# Reading a minibinder interface on thioredoxin

A tryptophan, lying just ahead of the two active-site cysteines, was the landmark of this site on a bacterial thioredoxin. The binder was a 70-residue miniprotein. Nothing was measured at the bench: every structure and every effect on binding came from a model.

Target sequence: MTDKSILLRCIHCRTINRVATGRLTDNPKCGKCKTFLEFPDRPVDVTAANFDQEILVWPGVVLVEFWASWCGACRMISPAIDELARERPGLLKVAKINVDYESSLGARFGIKATPTFLLYQNGRKLNEIAGALPKTDLERWIDSSIRN

Starting binder: SRRAMLAEMADLADQLFPFGIRLGFAPLPGGTIWEYYNKRTKEPREFDDLADYLAFLRRALRRARRRRRR

Backbone model:
């Protein structure tokens, strides 16, 4: 039997907590500061200031979307991205980077068009794909990238 | 070929970036929508044909370079 756990970032002290799935109904608290842990219900806004903490040192899987407010394709898939952030709490973290405010990150990653998705696991980039893919295609891409 | 056209699009994106021009796209069942946005003029454009899009982007780059030289 494989023990399963999820990753939750403490909203008070920012410590990353691993919580066994069998303990989720026990109202888990942060191991460091004892604040009750909360499940994410939306993507995390990532900037140059928090990129390392939210993506590179995150030990799990992170889907990163580079987007912009002027981008019609980005607006079309925004509800699907919000759903992904809610559906796999602690198993798939979803981060959004606004390329208009974060031009240094856009340049660093060579973003050619929006939306562009990166997939990270334990700080390592696994894959990259551009375009506003339908939700099921994006999920398939995520799952295949993790298995490979 | 389509692969060559997509490579050209990526190259044009790099060259257009300093001029405030941004690209986007959405693959849809009926075909891909290709997006152009000029941040300076706030001008959006959409295309449903990749060759037309590239032709437009090439012209946009020539215009932007001429403007900078003035």
């Amino acid at each position: 039997m494989t023990d399963k756990s999820i990753l939750l970032r403490c909203i008070h002290c920012r410590t990353i907590n691993r919580v066994a799935t069998g303990r989720l109904t026990d109202n888990p608290k942060c191991g460091k500061c004892k604040t009750f842990l909360e499940f994410p219900d939306r993507p995390v806004d990532v900037t140059a200031a928090n990129f390392d903490q939210e993506i590179l040192v995150w030990p799990g899987v992170v889907l990163v979307e580079f987007w912009a407010s002027w981008c019609g394709a980005c607006r079309m898939i925004s509800p699907a991205i919000d759903e992904l952030a809610r559906e796999r709490p602690g198993l798939l973290k979803v981060a959004k980077i606004n390329v208009d405010y974060e031009s240094s990150l856009g340049a660093r990653f060579g973003i050619k068009a929006t939306p562009t998705f990166l997939l990270y696991q334990n700080g390592r980039k696994l894959n990259e794909i551009a375009g506003a893919l339908p939700k099921t295609d994006l999920e398939r891409w995520i799952d295949s990238s993790i298995r490979n | 070929s389509r692969r060559a056209m997509l490579a050209e699009m990526a190259d044009l994106a790099d060259q257009l970036f300093p001029f405030g021009i941004r690209l986007g796209f959405a693959p849809l069942p009926g075909g891909t929508i290709w997006e152009y946005y000029n941040k300076r003029t706030k001008e959006p454009r959409e295309f449903d044909d990749l060759a037309d899009y590239l032709a437009f982007l090439r012209r946009a780059l020539r215009r932007a370079r001429r403007r900078r030289r003035r």

The binder's first strand made backbone hydrogen bonds with target T114 and A132. Its second strand passed target W70 and the start of a helix at G72 and A73, while its first helix leaned on target K112. Each step edited the best design so far, the incumbent, and was judged against it.

## The two strands and the loop between them

Step 1 was F25I. Carrying it, the binder was predicted to bind worse than the incumbent. On the first strand, F25 had rested against target A113, A130 and G131 while its backbone bonded to T114 and A132. The variant could not be placed reliably, perhaps because a β-branched side chain covered that surface less well than a flat ring.

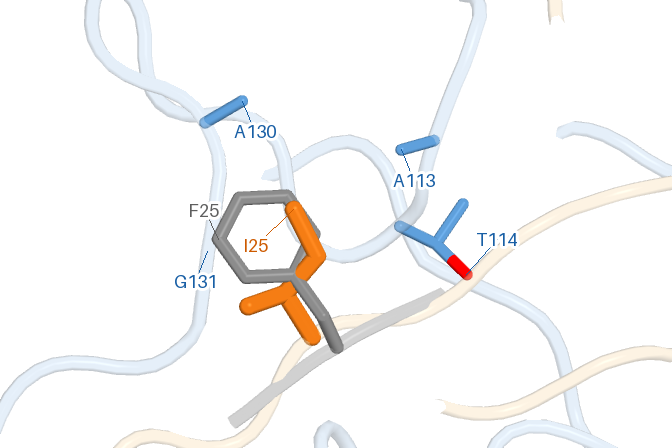
F25I beside target A113, T114, A130 and G131, with the old side chain gray, the new one orange and target residues blue. In every panel, a dashed line is a polar contact in that particular model; the description keeps to bonds found in a majority of the models.

Step 2 paired R22K with L23I, and this variant of the incumbent was a weaker binder in the model. These first-strand residues had touched target W70 and A113, respectively. Although charge and hydrophobicity were conserved, no dependable complex emerged, and neither edit could be blamed alone.

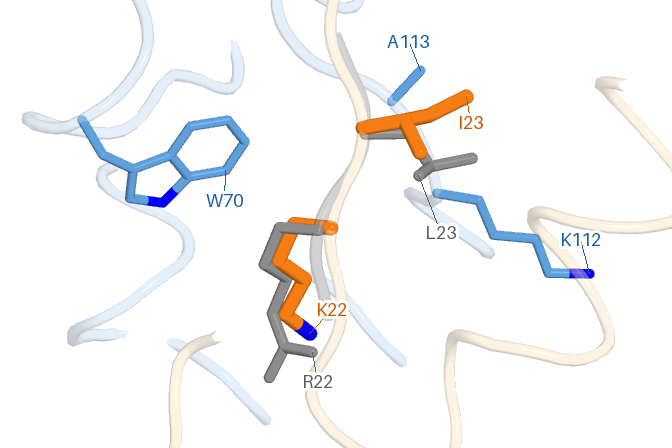
R22K and L23I with target W70, K112 and A113.

Step 3, E35Q, appeared in the calculations to compromise binding. On the second strand, E35 had hydrogen-bonded to the backbone of target G72 and A73. The start of a helix exposes backbone NH groups that suit a carboxylate, so losing the charge may explain why the similarly sized glutamine left the binder's placement uncertain.

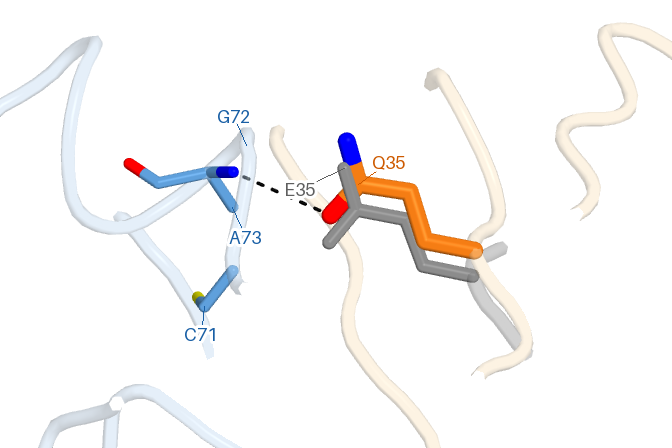
E35Q with target C71, G72 and A73.

For step 4, L23A, the model returned essentially unaltered binding. Alanine gave up the contact with target A113 but kept the backbone hydrogen bond to T114, suggesting that the main chain mattered more here than the side chain. The starting design remained the incumbent.

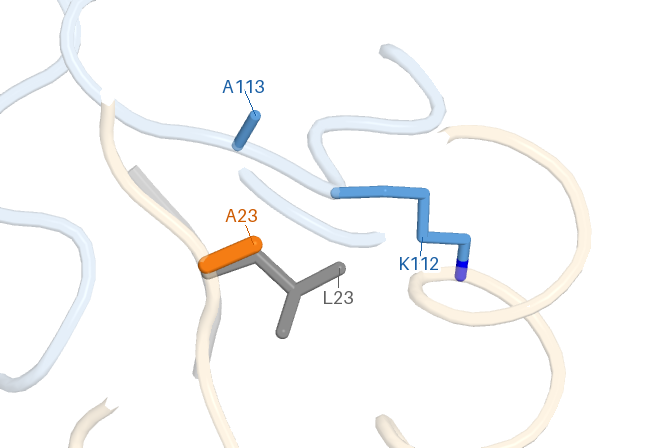
L23A with target K112 and A113.

In step 5, the L28I variant was predicted to bind less favorably than the incumbent. From the loop after the first strand, L28 had lain against target M76. Moving the branch closer to the backbone may have disturbed that fit, though there was no trustworthy structure to confirm it.

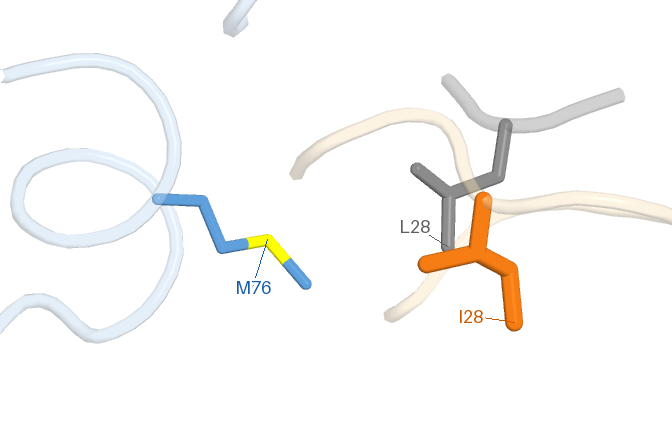
L28I with target M76.

## Around the target's active-site cysteines

Step 6 was G24A. With it, the binder was predicted to bind far better than the incumbent. The first-strand glycine had only grazed target A113 and T114, whereas the new methyl group nestled against W70 and C71. It probably filled a small hydrophobic gap, and may also have steadied the strand, since alanine is less flexible than glycine. G24A was carried forward.

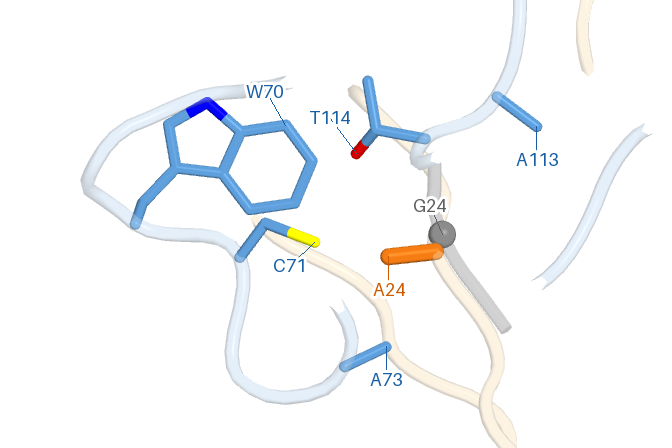
G24A with target W70, C71, A73, A113 and T114.

Step 7, E35W, gave a far weaker predicted binder than the new incumbent. The tryptophan touched target A73, but the hydrogen bonds to the G72 and A73 backbone vanished, and binder A24 lost its contacts with target W70 and C71. The bulky ring seemed both to remove a polar anchor and to unseat the neighboring strand.

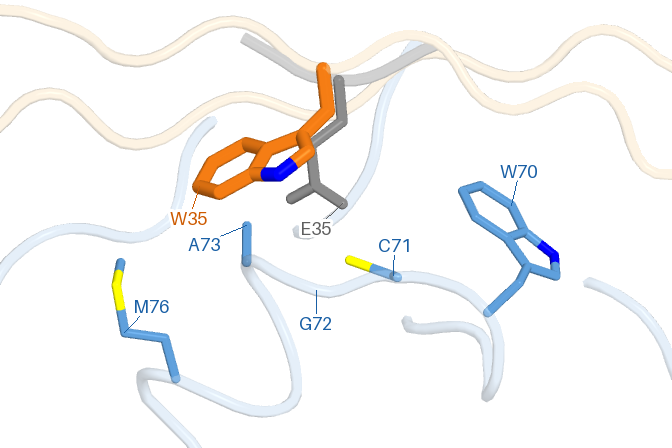
E35W with target W70, C71, G72, A73 and M76.

Step 8, A26F, appeared to compromise computed binding severely. A26, at the end of the first strand, had sat against target A73. No convincing arrangement was found for the variant, plausibly because a space that suited a methyl group could not hold a phenyl ring.

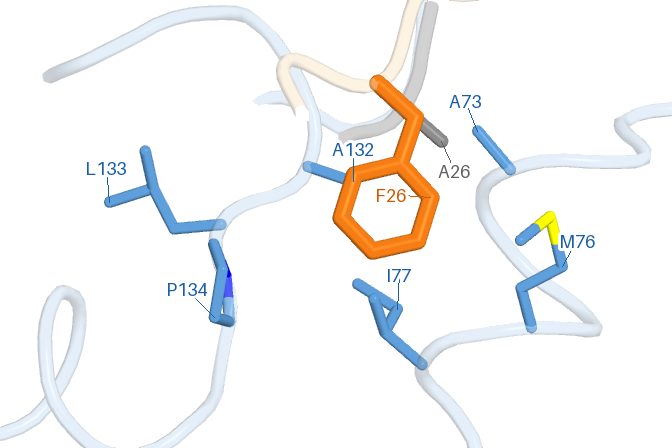
A26F with target A73, M76, I77, A132, L133 and P134.

## The strand beside target K112 and A113

For step 9, L23Y, the model reported little change in binding. Tyrosine kept the backbone bond to target T114 and added contacts with K112 and A113, while binder A26 lost touch with target A73. The extra packing brought no evident net benefit, and leucine stayed.

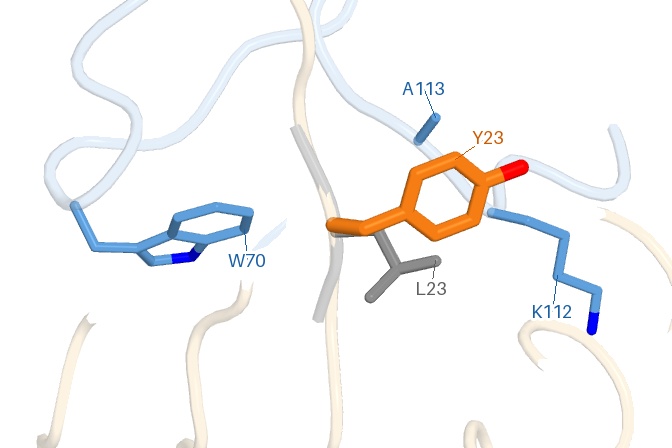
L23Y with target W70, K112 and A113.

In step 10, the L23N variant was computed to bind about as favorably as the incumbent. Asparagine also preserved the bond to target T114, and was not adopted. Small, aromatic and polar replacements had now all been tolerated, as expected of a position working mainly through its backbone.

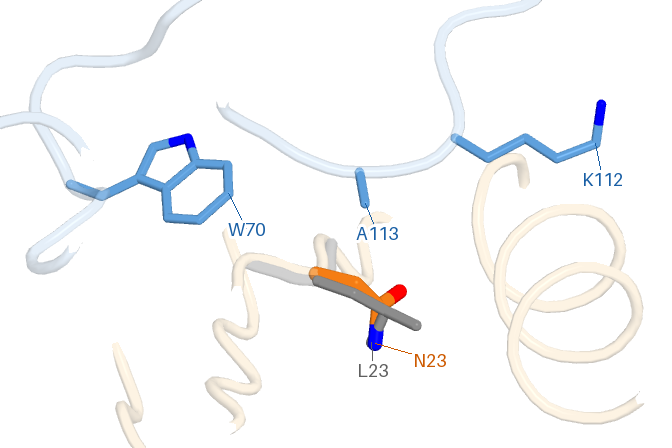
L23N with target W70, K112 and A113.

## From target D100 across to A132

Step 11 was Y37E. Carrying it, the binder was expected to bind far worse than the incumbent. Like the tyrosine, this second-strand glutamate lay against target W70, and it even added a hydrogen bond there, but it brought a negative charge near target D100. Binder R22 also moved from target W70 to V99 and the I111 backbone, binder F17 gained target I111, and binder P27 lost target A132. Charge repulsion and the accompanying rearrangement probably outweighed the new contacts.

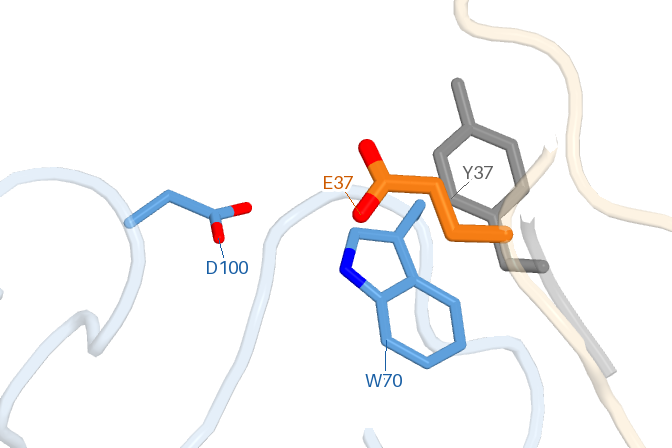
Y37E with target W70 and D100.

Step 12 combined F25R and A26K, making a much weaker binder in the model. F25 had covered target A130 and G131, and A26 had met A73. Two long, positive side chains were likely a poor match for these largely nonpolar surfaces, but the variant had no reliable placement and their effects could not be separated.

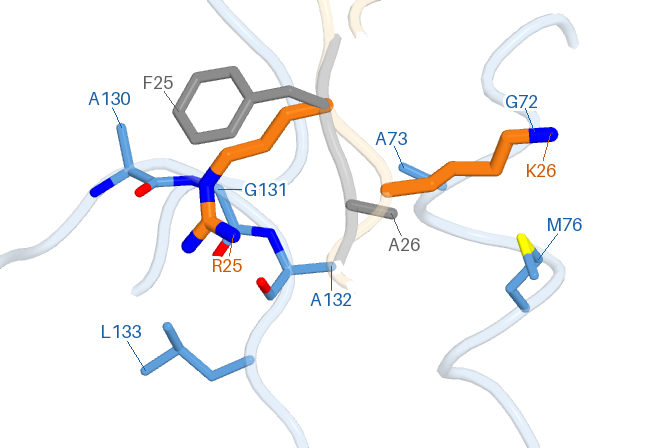
F25R and A26K, laid onto the earlier design's pose, with target A73, M76, A130, G131 and A132.

Step 13, K39H, appeared neutral in the calculations. In this loop position, a salt bridge to target D100 became a hydrogen bond. Binder L23 gained a backbone bond to target K112 and binder L28 reached target L133 and P134, while binder P27 left target A132. Either the salt bridge was dispensable or these shifts made up for it. Lysine was retained.

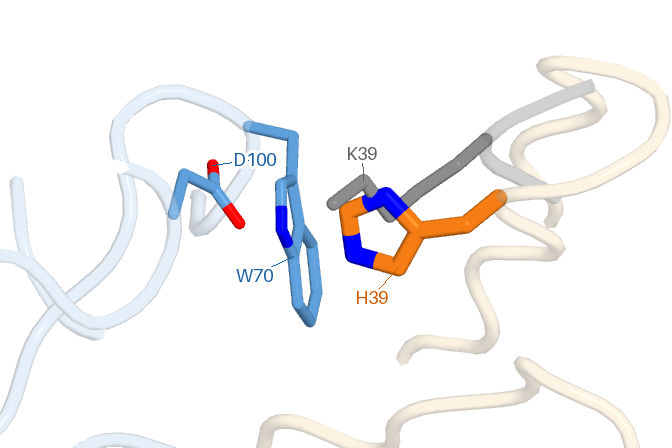
K39H with target W70 and D100.

## Target W70 and the adjoining helix

For step 14, A24Q with E35R, the model returned badly impaired binding. Glutamine replaced the methyl group tucked against target W70 and C71, and arginine reversed the charge facing the G72 and A73 backbone. Crowding, charge reversal or both could explain why no credible complex was found.

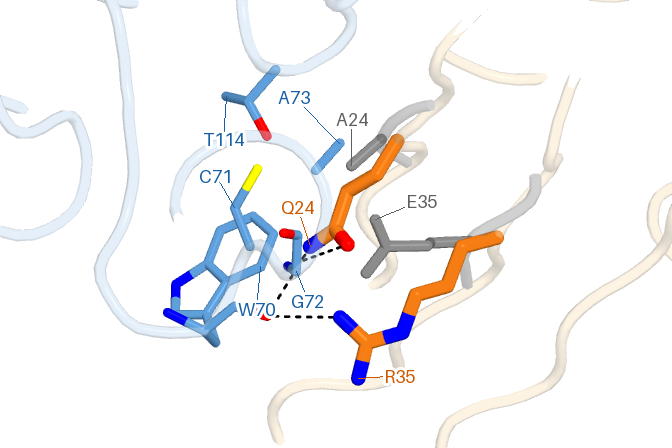
A24Q and E35R with target W70, C71, G72, A73 and T114.

In step 15, the variant with A26I and E35I was predicted to bind far less favorably than the incumbent. One isoleucine added bulk where alanine had met target A73, and the other had no side-chain atoms able to accept the helix's hydrogen bonds. The binding geometry was unresolved, as was each edit's share of the loss.

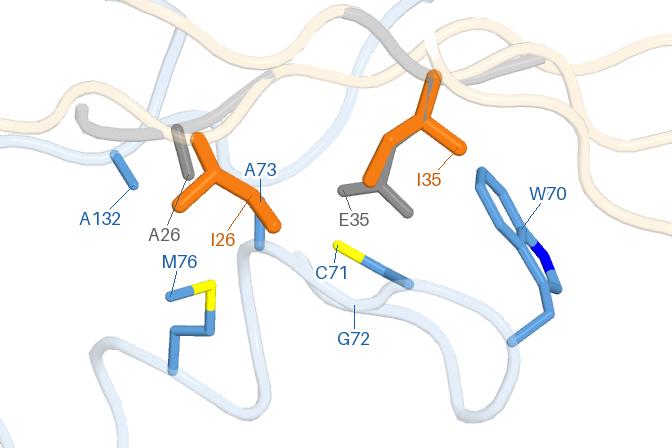
A26I and E35I, laid onto the earlier design's pose, with target C71, G72, A73 and M76.

Step 16 was E35N. With it, the binder was predicted to bind far worse than the incumbent. Asparagine is neutral and shorter than glutamate, and the variant could not be positioned with confidence. Together with E35Q, this suggested that polarity was not enough at target G72 and A73, and that the negative charge mattered.

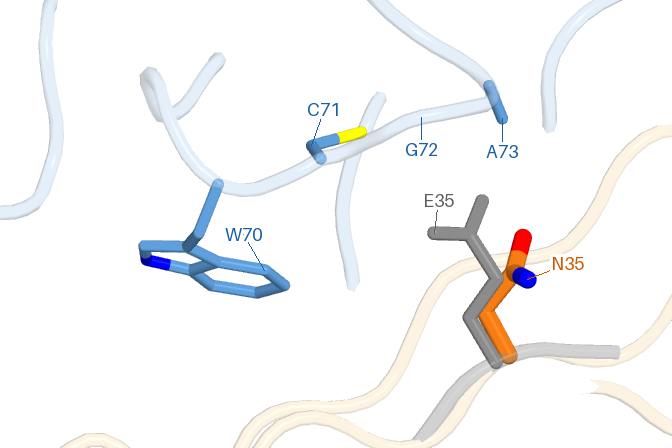
E35N with target W70, C71, G72 and A73.

Step 17 joined Y37K and P44Y, giving a far stronger predicted binder than the incumbent. Lysine maintained the contact with target W70, and the tyrosine on the third strand added another where proline had made no lasting one. Binder L23 gained a backbone bond to target K112, binder A26 and L28 reached target M76 and L133, respectively, and binder P27 lost target A132.

A lysine can lay its carbon chain along an indole, and its charge might suit nearby target D100, in keeping with the Y37E result. Tyrosine offered the indole a broad aromatic partner. Neither edit was tried alone, so the credit belonged to the pair, and both were carried forward.

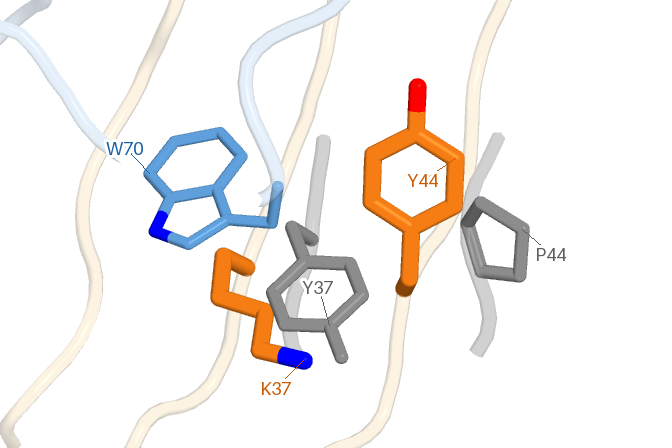
Y37K and P44Y with target W70.

Step 18, A24S with A26L, appeared to weaken modelled binding sharply. Serine put a hydroxyl where a methyl had met target W70 and C71, and leucine enlarged the residue facing A73 and M76. Either added polarity or added bulk could have been responsible, and no reliable structure distinguished them. The incumbent stood.

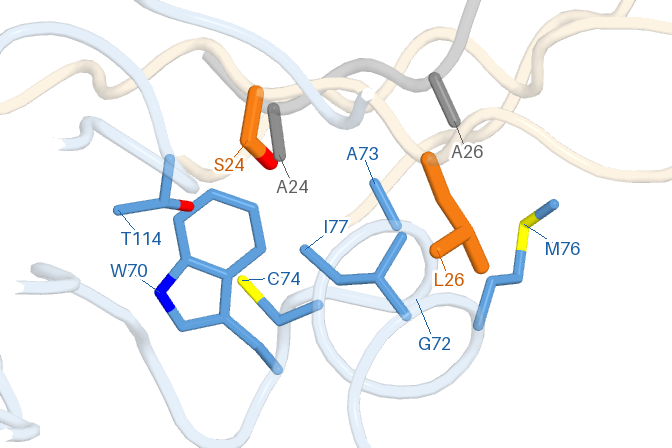
A24S and A26L, laid onto the earlier design's pose, with target W70, A73, M76 and T114.

## The whole interface

The best design carried G24A, Y37K and P44Y, and was predicted to bind far better than the start, with a confidently modelled interface.

Final binder: SRRAMLAEMADLADQLFPFGIRLAFAPLPGGTIWEYKNKRTKEYREFDDLADYLAFLRRALRRARRRRRR

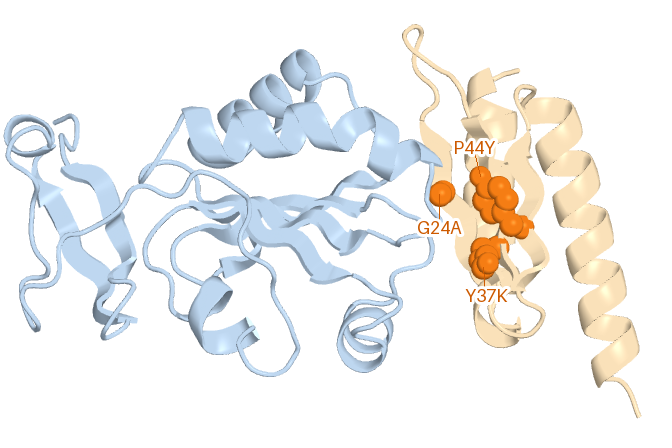
The final complex, with the target pale blue, the binder pale orange and the side chains that differ from the start as orange spheres.

The predictions favored a binder strand bonded through its backbone to target K112, T114 and A132. Along it, they preferred alanine at 24 against target W70 and C71, phenylalanine at 25 over A113, A130 and G131, and alanine at 26 against A73 and M76. Binder position 23 accepted varied side chains, whereas the loop preferred leucine to isoleucine at 28.

They also favored glutamate at binder position 35, facing the start of the target helix, and the binder pair K37 and Y44 around target W70. Either lysine or histidine at 39 served opposite target D100. Binder D14 and F17 met target K112, but their importance went untested. The changes to avoid, on these predictions, were losing the ring at 25, adding bulk at 26, removing the carboxylate at 35 and placing an acid at 37, close to target D100.